# Mutating a nanobody against a MoaD/ThiS family protein

The target is a MoaD/ThiS family protein from Sphingomonadaceae.

Target sequence: MTEVQIELCGRLADQLGRQISAVVPDRGLAVEGLLATLSTTFPPLEVPIASGRIKVCVNDEIVSQDYVVQPQDEVALFPPVSGG

Starting nanobody, numbered sequentially along the chain: DVQLVESGGGLVQPGGSLRLSCAASGRTVSTLGMGWFRQAPGKAREFVVAINPLGFTSDAVSLEGRFTISRDNAKNTVYLQINSLRPEDTAVYYCASNELGPYIIPHSDKFFDYWGQGTLVTVSS

Backbone model:
Amino acid sequence: MTEVQIELCGRLADQLGRQISAVVPDRGLAVEGLLATLSTTFPPLEVPIASGRIKVCVNDEIVSQDYVVQPQDEVALFPPVSGG
Amino acid sequence: DVQLVESGGGLVQPGGSLRLSCAASGRTVSTLGMGWFRQAPGKAREFVVAINPLGFTSDAVSLEGRFTISRDNAKNTVYLQINSLRPEDTAVYYCASNELGPYIIPHSDKFFDYWGQGTLVTVSS
């Protein structure tokens, strides 16, 4: 297990703060699993995550839910609407 | 219920070090997320460092690694080691706990349930 820093952007930062950390397996954790953990932990994320509206960037690239987040990855979450 | 009592604050010189203590009662600290926050006069409370039940830690990047949390389960106490103290570190330091489980370390104070009353650290030039 190791920690991964997660940046929260836009309105997510207003709701949850700009940064959190997640503990992931040393082999990595699929984005789907990371989002499930976040949804369980943070009620404001439940609906956006369930509807597939949260964009996940890893090392400045948008990734799919089957991407495996590794230790040392730079992860950012963006809200579904970027016009704010 | 969790009760948290901070101690160890005081007047220190720039470049010095200080260790703060947070004694917990009501719950075993090894089952909790524990964190340190600080509030300088006229500023919002800010995240310093936290530790989760598994012993993983996360600190505020802006603090450049000068702040370290540790845990002593036998004494039911967490510590904040502050090194290379600067005048801008002058603040009331708070200990806080959460029950978010072993996988997430929040940095926002709104996710911490129980709080101590704080201990003042003053860094004079």
């Amino acid at each position: 297990m190791t920690e991964v820093q997660i940046e929260l952007c836009g309105r997510l930062a207003d709701q949850l703060g700009r940064q959190i950390s997640a503990v992931v397996p040393d082999r990595g954790l699929a984005v789907e699993g990371l989002l499930a953990t976040l949804s369980t932990t943070f009620p404001p994320l439940e609906v956006p995550i369930a509807s597939g509206r949260i964009k996940v960037c890893v090392n400045d690239e948008i990734v799919s839910q089957d991407y495996v987040v590794q230790p040392q990855d730079e992860v950012a979450l963006f809200p579904p609407v970027s016009g704010g | 219920d969790v009760q948290l009592v901070e101690s160890g604050g005081g007047l220190v010189q720039p470049g010095g070090s200080l260790r703060l203590s947070c004694a917990a009662s009501g719950r075993t600290v090894s089952t909790l997320g524990m964190g340190w926050f600080r509030q300088a006069p006229g500023k919002a409370r800010e995240f310093v460092v936290a530790i989760n039940p598994l012993g993983f830690t996360s600190d505020a990047v802006s603090l450049e690694g000068r702040f370290t949390i540790s845990r002593d389960n036998a004494k039911n106490t967490v510590y904040l080691q502050i090194n290379s103290l600067r005048p801008e570190d002058t603040a009331v330091y708070y200990c806080a706990s959460n029950e978010l489980g072993p996988y997430i370390i929040p940095h926002s104070d709104k996710f911490f349930d129980y709080w101590g009353q704080g201990t003042l650290v003053t860094v004079s030039s």

Every structure and binding effect described here is a computational prediction, not a measurement.

## 1. H107L

H107L in the binder, compared with the starting sequence, produces looser predicted binding. H107, in CDR3, lies against target Q19 and I20 and hydrogen bonds to the Q19 backbone. Leucine offers a nonpolar surface but no side-chain hydrogen bond, which may be the cost. The variant has no reliable pose to check this against.

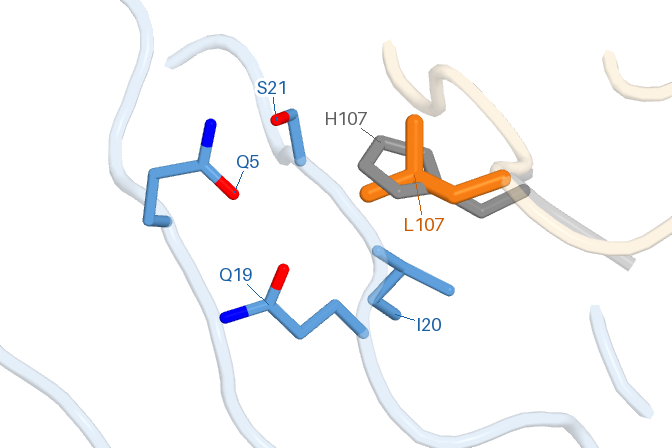
H107L near target Q5, Q19, I20 and S21, with the old side chain gray, the new one orange and target residues blue. In every panel, a dashed line is a polar contact in that particular model; some don't hold up in repeat predictions, and the text doesn't count them.

## 2. H107I

H107I makes predicted binding weaker, and the binder's placement is uncertain. Isoleucine branches differently from leucine but is equally unable to replace the bond to target Q19. Taken together, the substitutions suggest that this site needs histidine's polarity, its flat ring, or both.

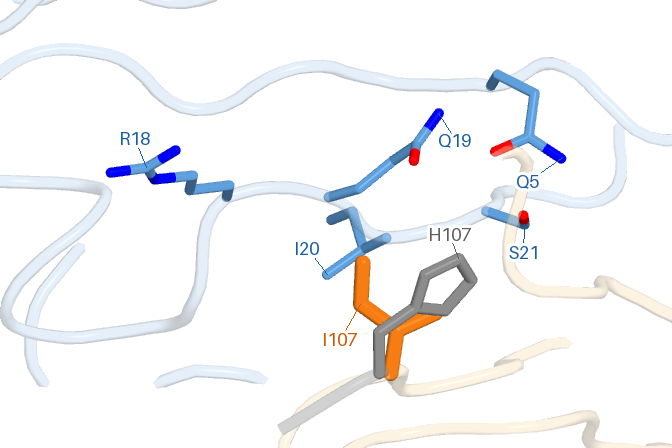
H107I laid onto the parent's pose, beside target Q5, R18, Q19, I20 and S21.

## 3. F56W+S58D+L100M+S108L

Carrying F56W+S58D+L100M+S108L, the binder is expected to bind worse than the parent sequence. In the parent's CDR2, F56 covers target M1, T2 and V23, while S58 hydrogen bonds to target Q5 and S21. In CDR3, L100 rests on target T41, and S108 grazes target L16 and G17. An aspartate near target E3 could be repelled, but with simultaneous changes and no dependable structure, the cause stays open.

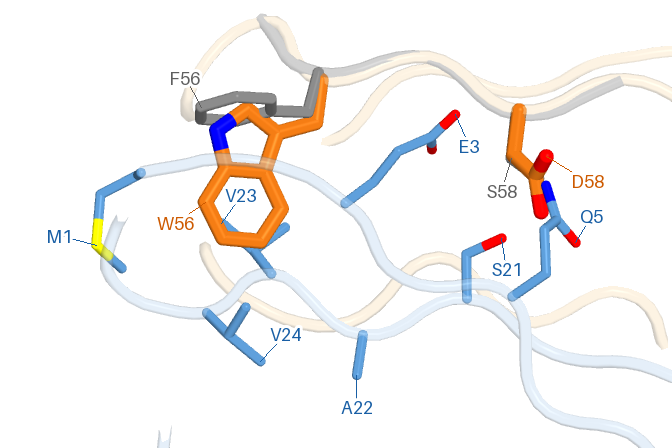
F56W+S58D laid onto the parent's pose, with target residues including M1, E3, Q5, S21 and V23.

## 4. I104M

Scoring I104M suggests poorer binding to the target. I104 in CDR3 sits among target A22, T37, T41 and F42, a patch offering methyl groups and an aromatic ring. Methionine is also hydrophobic, but it is longer and more flexible, so it may fill that space less snugly. Its own contacts cannot be assigned with confidence.

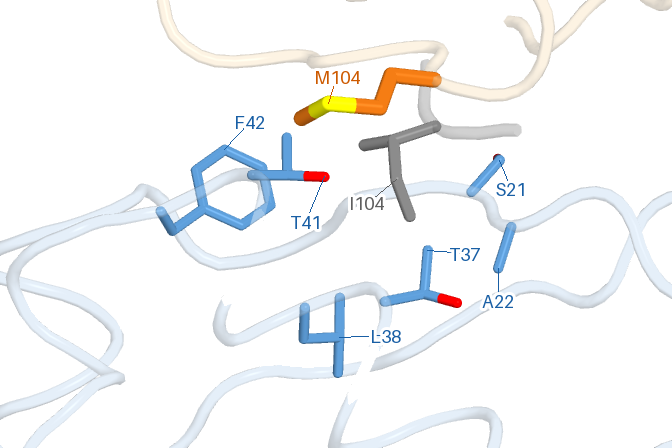
I104M laid onto the parent's pose, among target A22, T37, L38, T41 and F42.

## 5. P106Y

With P106Y, binding to the target drops, per the model. P106 in CDR3 only brushes target I20, and the variant has no trustworthy pose, so contacts explain little. Proline may hold the loop in a useful shape, or tyrosine may be too bulky here.

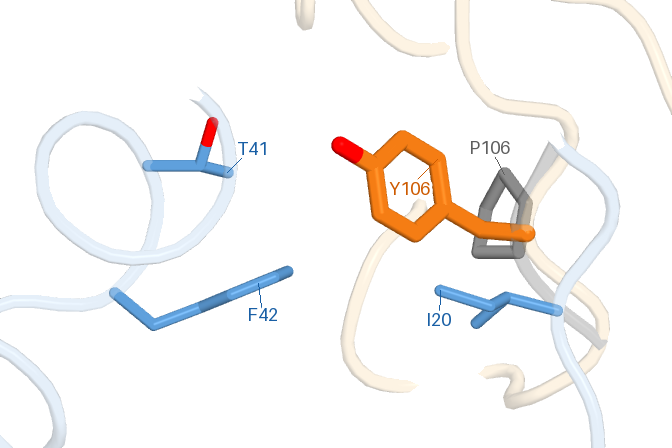
P106Y with target I20, T41 and F42.

## 6. I105S

Relative to the parent sequence, I105S is predicted to bind worse. I105 in CDR3 pairs its backbone with that of target S21 and also leans on that residue. Serine could in principle keep the hydrogen bond, but it has less packing surface and less preference for an extended backbone. Either might matter, though the new geometry is unresolved.

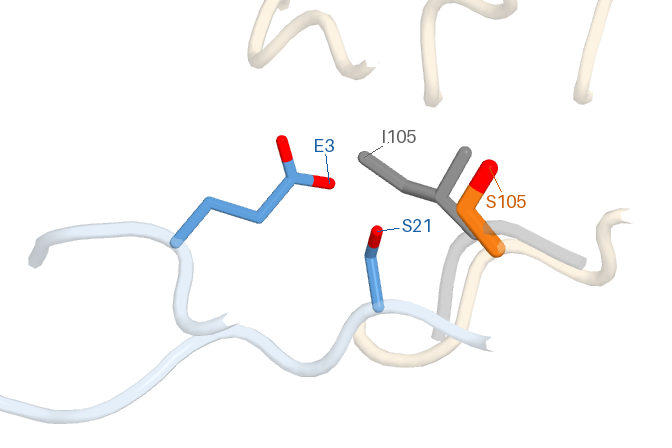
I105S beside target E3 and S21.

## 7. F56T

F56T in the binder produces far tighter predicted binding than the parent sequence, and it is carried forward. Phenylalanine lies across target M1, T2 and V23, whereas threonine sits against E3 and V23.

The neighbors adjust too. Binder S58 now touches and hydrogen bonds to target E3, and binder D59 gains a backbone hydrogen bond to target Q5, although binder I105 stops packing against target S21. A smaller, beta-branched side chain plausibly lets CDR2 settle better along the target's first strand.

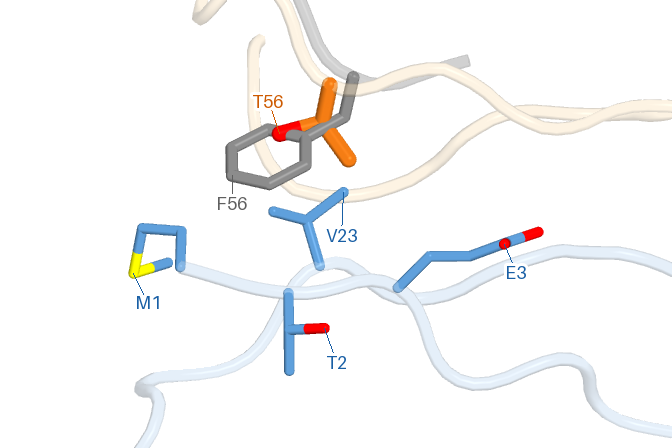
F56T with target M1, T2, E3 and V23.

## 8. L54R+T56V+I105V+F111W

L54R+T56V+I105V+F111W makes computed binding much weaker, with no reliable pose. In the parent's CDR2, L54 skims target M1 and V23, and T56 contacts target E3 and V23. In CDR3, I105 bonds to the target S21 backbone and touches V23, while F111 meets target L16 and F42. The valines are conservative changes, so the new charge or the larger ring looks more suspect, but neither is tested alone.

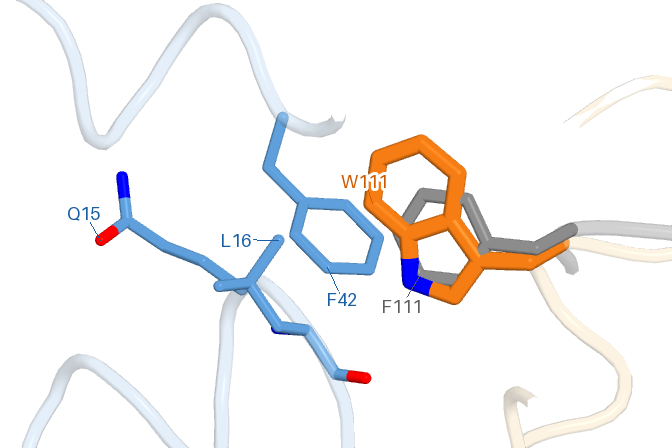
F111W near target Q15, L16 and F42.

## 9. F111N

Carrying F111N, the binder is predicted to bind far worse than the parent sequence. The short, polar asparagine hardly reaches target L16 and F42, which phenylalanine covers. Binder K110 also loses its hydrogen bond to the target Q15 backbone, but the lost hydrophobic packing is the likelier cause.

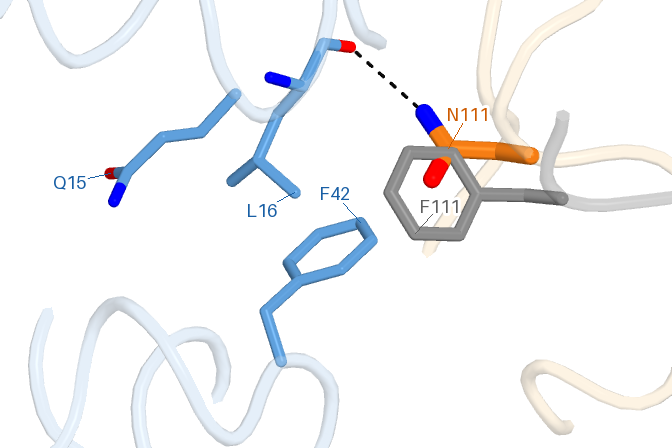
F111N with target Q15, L16 and F42.

## 10. S58P

Scoring S58P suggests essentially unchanged binding, so the parent sequence stays. Serine's hydrogen bonds to target E3 and S21, and its packing against E3, give way to proline resting on S21. Binder I105 also loses contact with target V23. The hydroxyl seems dispensable, perhaps because such hydrogen bonds gain little over those made with water.

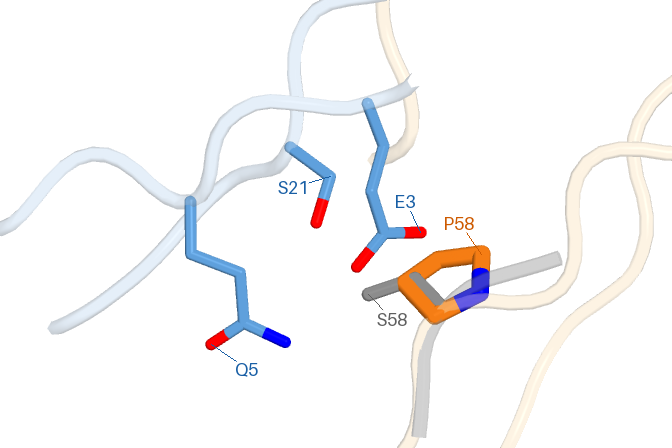
S58P beside target E3, Q5 and S21.

## 11. T56I

With T56I, modelled binding to the target rises, and this becomes the parent sequence. Isoleucine keeps the contacts with target E3 and V23 and also reaches M1, while binder S58 regains a hydrogen bond to target Q5. The likely benefit is extra nonpolar surface on the same beta-branched frame, without phenylalanine's bulk.

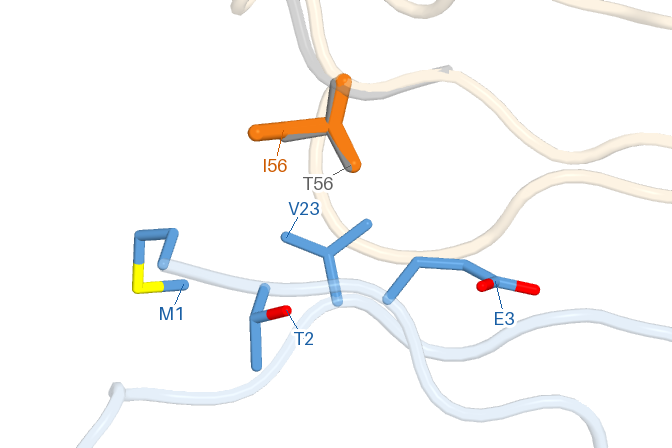
T56I with target M1, T2, E3 and V23.

## 12. N52D+D59F+P106G+S108E

Relative to the parent sequence, N52D+D59F+P106G+S108E is expected to bind far worse. The parent's contacts here are mostly light: N52 in CDR2 grazes target V23, P106 target I20, and S108 target L16 and G17. Binder D59 makes the backbone hydrogen bond to target Q5. Glycine could loosen CDR3, and the new carboxylates could be poorly accommodated, but without a credible pose these are guesses.

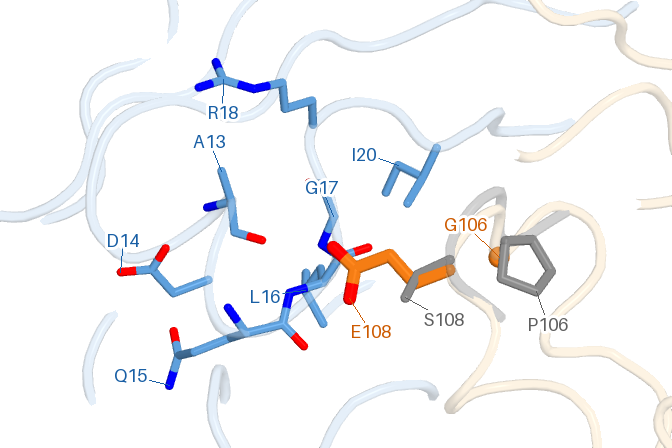
P106G+S108E laid onto the parent's pose, near target A13 through R18 and I20.

## 13. I56S+D59T+I104E+S108Y

I56S+D59T+I104E+S108Y produces much looser predicted binding than the parent sequence, and the binder cannot be placed reliably. I56S shrinks the side chain covering target M1, E3 and V23, while I104E brings a charge to the patch around target A22 and F42. Both are plausible liabilities. Their effects cannot be separated from those of D59T near target Q5 or S108Y near target L16 and G17.

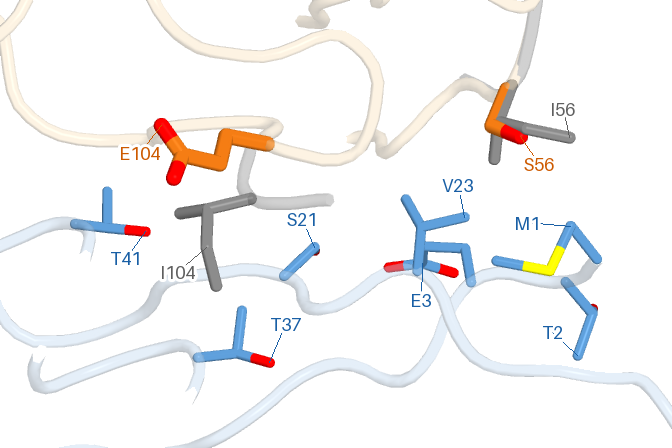
I56S+I104E laid onto the parent's pose, with target residues including M1, E3, V23, T37 and T41.

## 14. I104W

I104W makes predicted binding far weaker. Isoleucine already contacts target A22, T37, T41 and F42, so a large, rigid indole probably lacks room between the target's strand and helix. A clash remains an inference, since the variant's pose is uncertain.

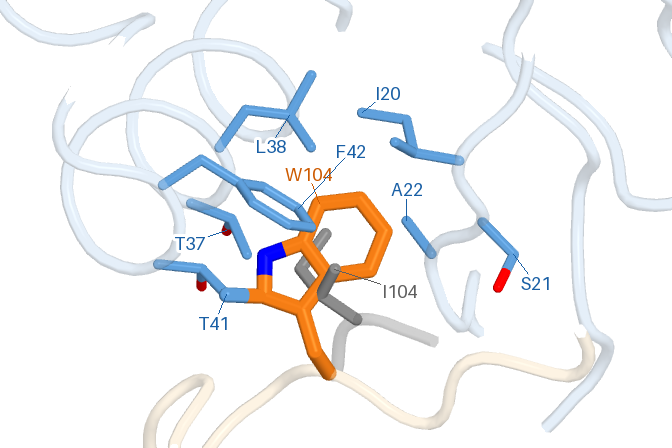
I104W among target residues including A22, T37, L38, T41 and F42.

## 15. F111L

Carrying F111L, the binder is predicted to bind better than the parent sequence, and the mutation is kept. Leucine contacts target L16 and F42, as phenylalanine does. It may fit them more comfortably, though the contacts alone don't explain the gain. Binder K110 again loses its bond to the target Q15 backbone, which argues against that loss being the main problem with F111N.

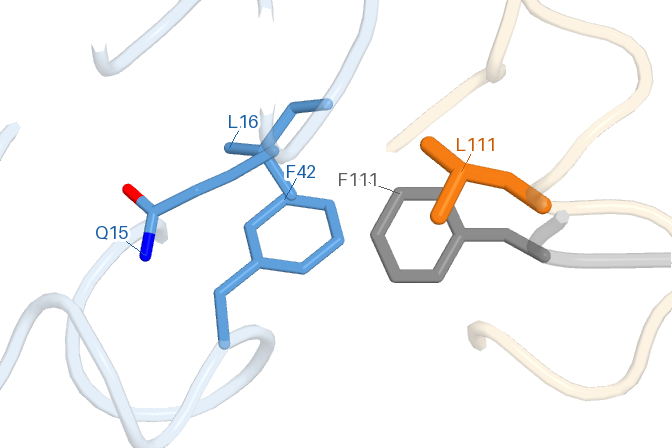
F111L with target Q15, L16 and F42.

## 16. S58A+E99N+Y103L+I104L

Scoring S58A+E99N+Y103L+I104L suggests better binding to the target, and the whole set is carried forward. In CDR3, L104 retains isoleucine's partners and adds target L38. Binder L103 keeps the backbone pairing with target V23, but its side chain meets target T37, whereas tyrosine meets target M1.

Binder A58 gives up serine's hydrogen bonds while still touching target E3, and binder I105 shifts its packing from target V23 to S21. Binder position 99 has no lasting contact before or after. Better packing against the target helix is an appealing explanation, but no single mutation can take the credit.

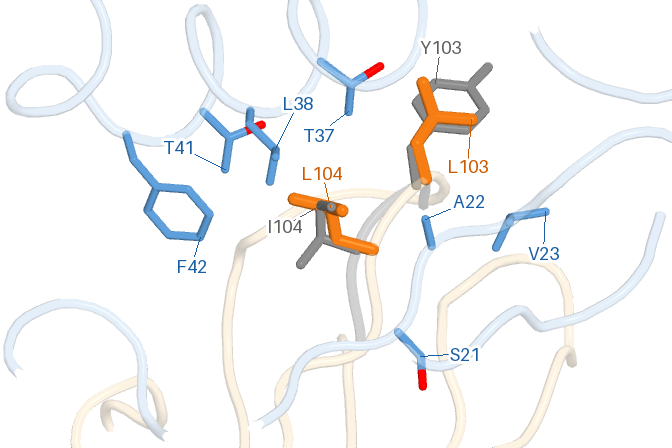
Y103L+I104L with target residues including A22, V23, T37, L38, T41 and F42.

## 17. L103W

With L103W, binding holds about steady in the model, so leucine stays. Tryptophan trades target T37 for M1 and V23, and binder I105 stops packing against target S21. The backbone bond to target V23 survives, as it does with tyrosine and leucine. This suggests that the position can use either neighboring surface while its main chain stays anchored.

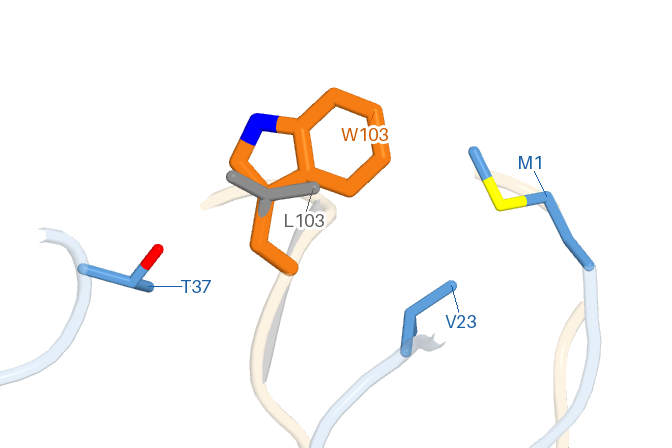
L103W beside target M1, V23 and T37.

## 18. L111Y

Relative to the parent sequence, L111Y is predicted to bind far worse and is not kept. Tyrosine still contacts target L16 and F42, and binder I105 loses its packing against target S21, which hardly accounts for so large a drop. One possibility is that the ring and hydroxyl crowd the site or bury a polar group without a partner.

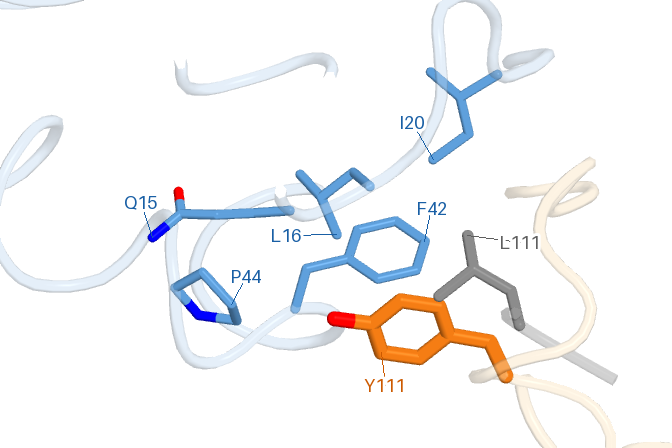
L111Y with target Q15, L16, I20, F42 and P44.

## What this target wants from a binder

The best design is variant 16, which carries F56I+S58A+E99N+Y103L+I104L+F111L relative to the start. It has a confidently modelled interface and is predicted to bind far better than the starting nanobody.

Final sequence: DVQLVESGGGLVQPGGSLRLSCAASGRTVSTLGMGWFRQAPGKAREFVVAINPLGITADAVSLEGRFTISRDNAKNTVYLQINSLRPEDTAVYYCASNNLGPLLIPHSDKLFDYWGQGTLVTVSS

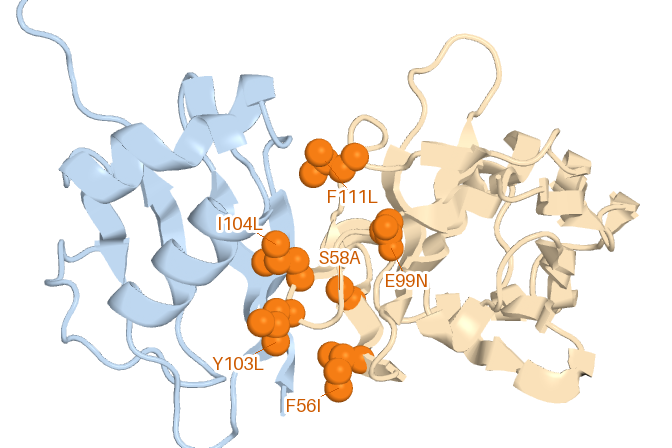
The whole final complex, with the target pale blue, the binder pale orange and side chains that differ from the start as orange spheres.

The predictions favor a CDR3 that pairs backbone to backbone with a target strand, binder 103 with target V23 and binder 105 with target S21, surrounded by medium-sized, branched hydrophobic side chains. That means leucine or isoleucine at binder 104, between target A22 and the helix, and leucine at binder 111, against target L16 and F42. In CDR2, isoleucine at 56 does best against target M1, E3 and V23.

They also favor keeping binder I105, P106 and H107. In the final model, the histidine lies against target Q5, Q19 and I20 and hydrogen bonds to S21. Further support comes from binder L100 on target T41 and F42, binder D59 bonding to target Q5, and binder K110 bonding to the target D14 backbone, although none of these is mutated alone. Binder positions 58 and 103 are more forgiving.

The binder changes to avoid, by these predictions, are methionine or tryptophan at 104, asparagine or tyrosine at 111, leucine or isoleucine at 107, serine at 105, tyrosine at 106, and a return to phenylalanine at 56. At this target's nonpolar patches, a good fit appears to matter more than a big side chain.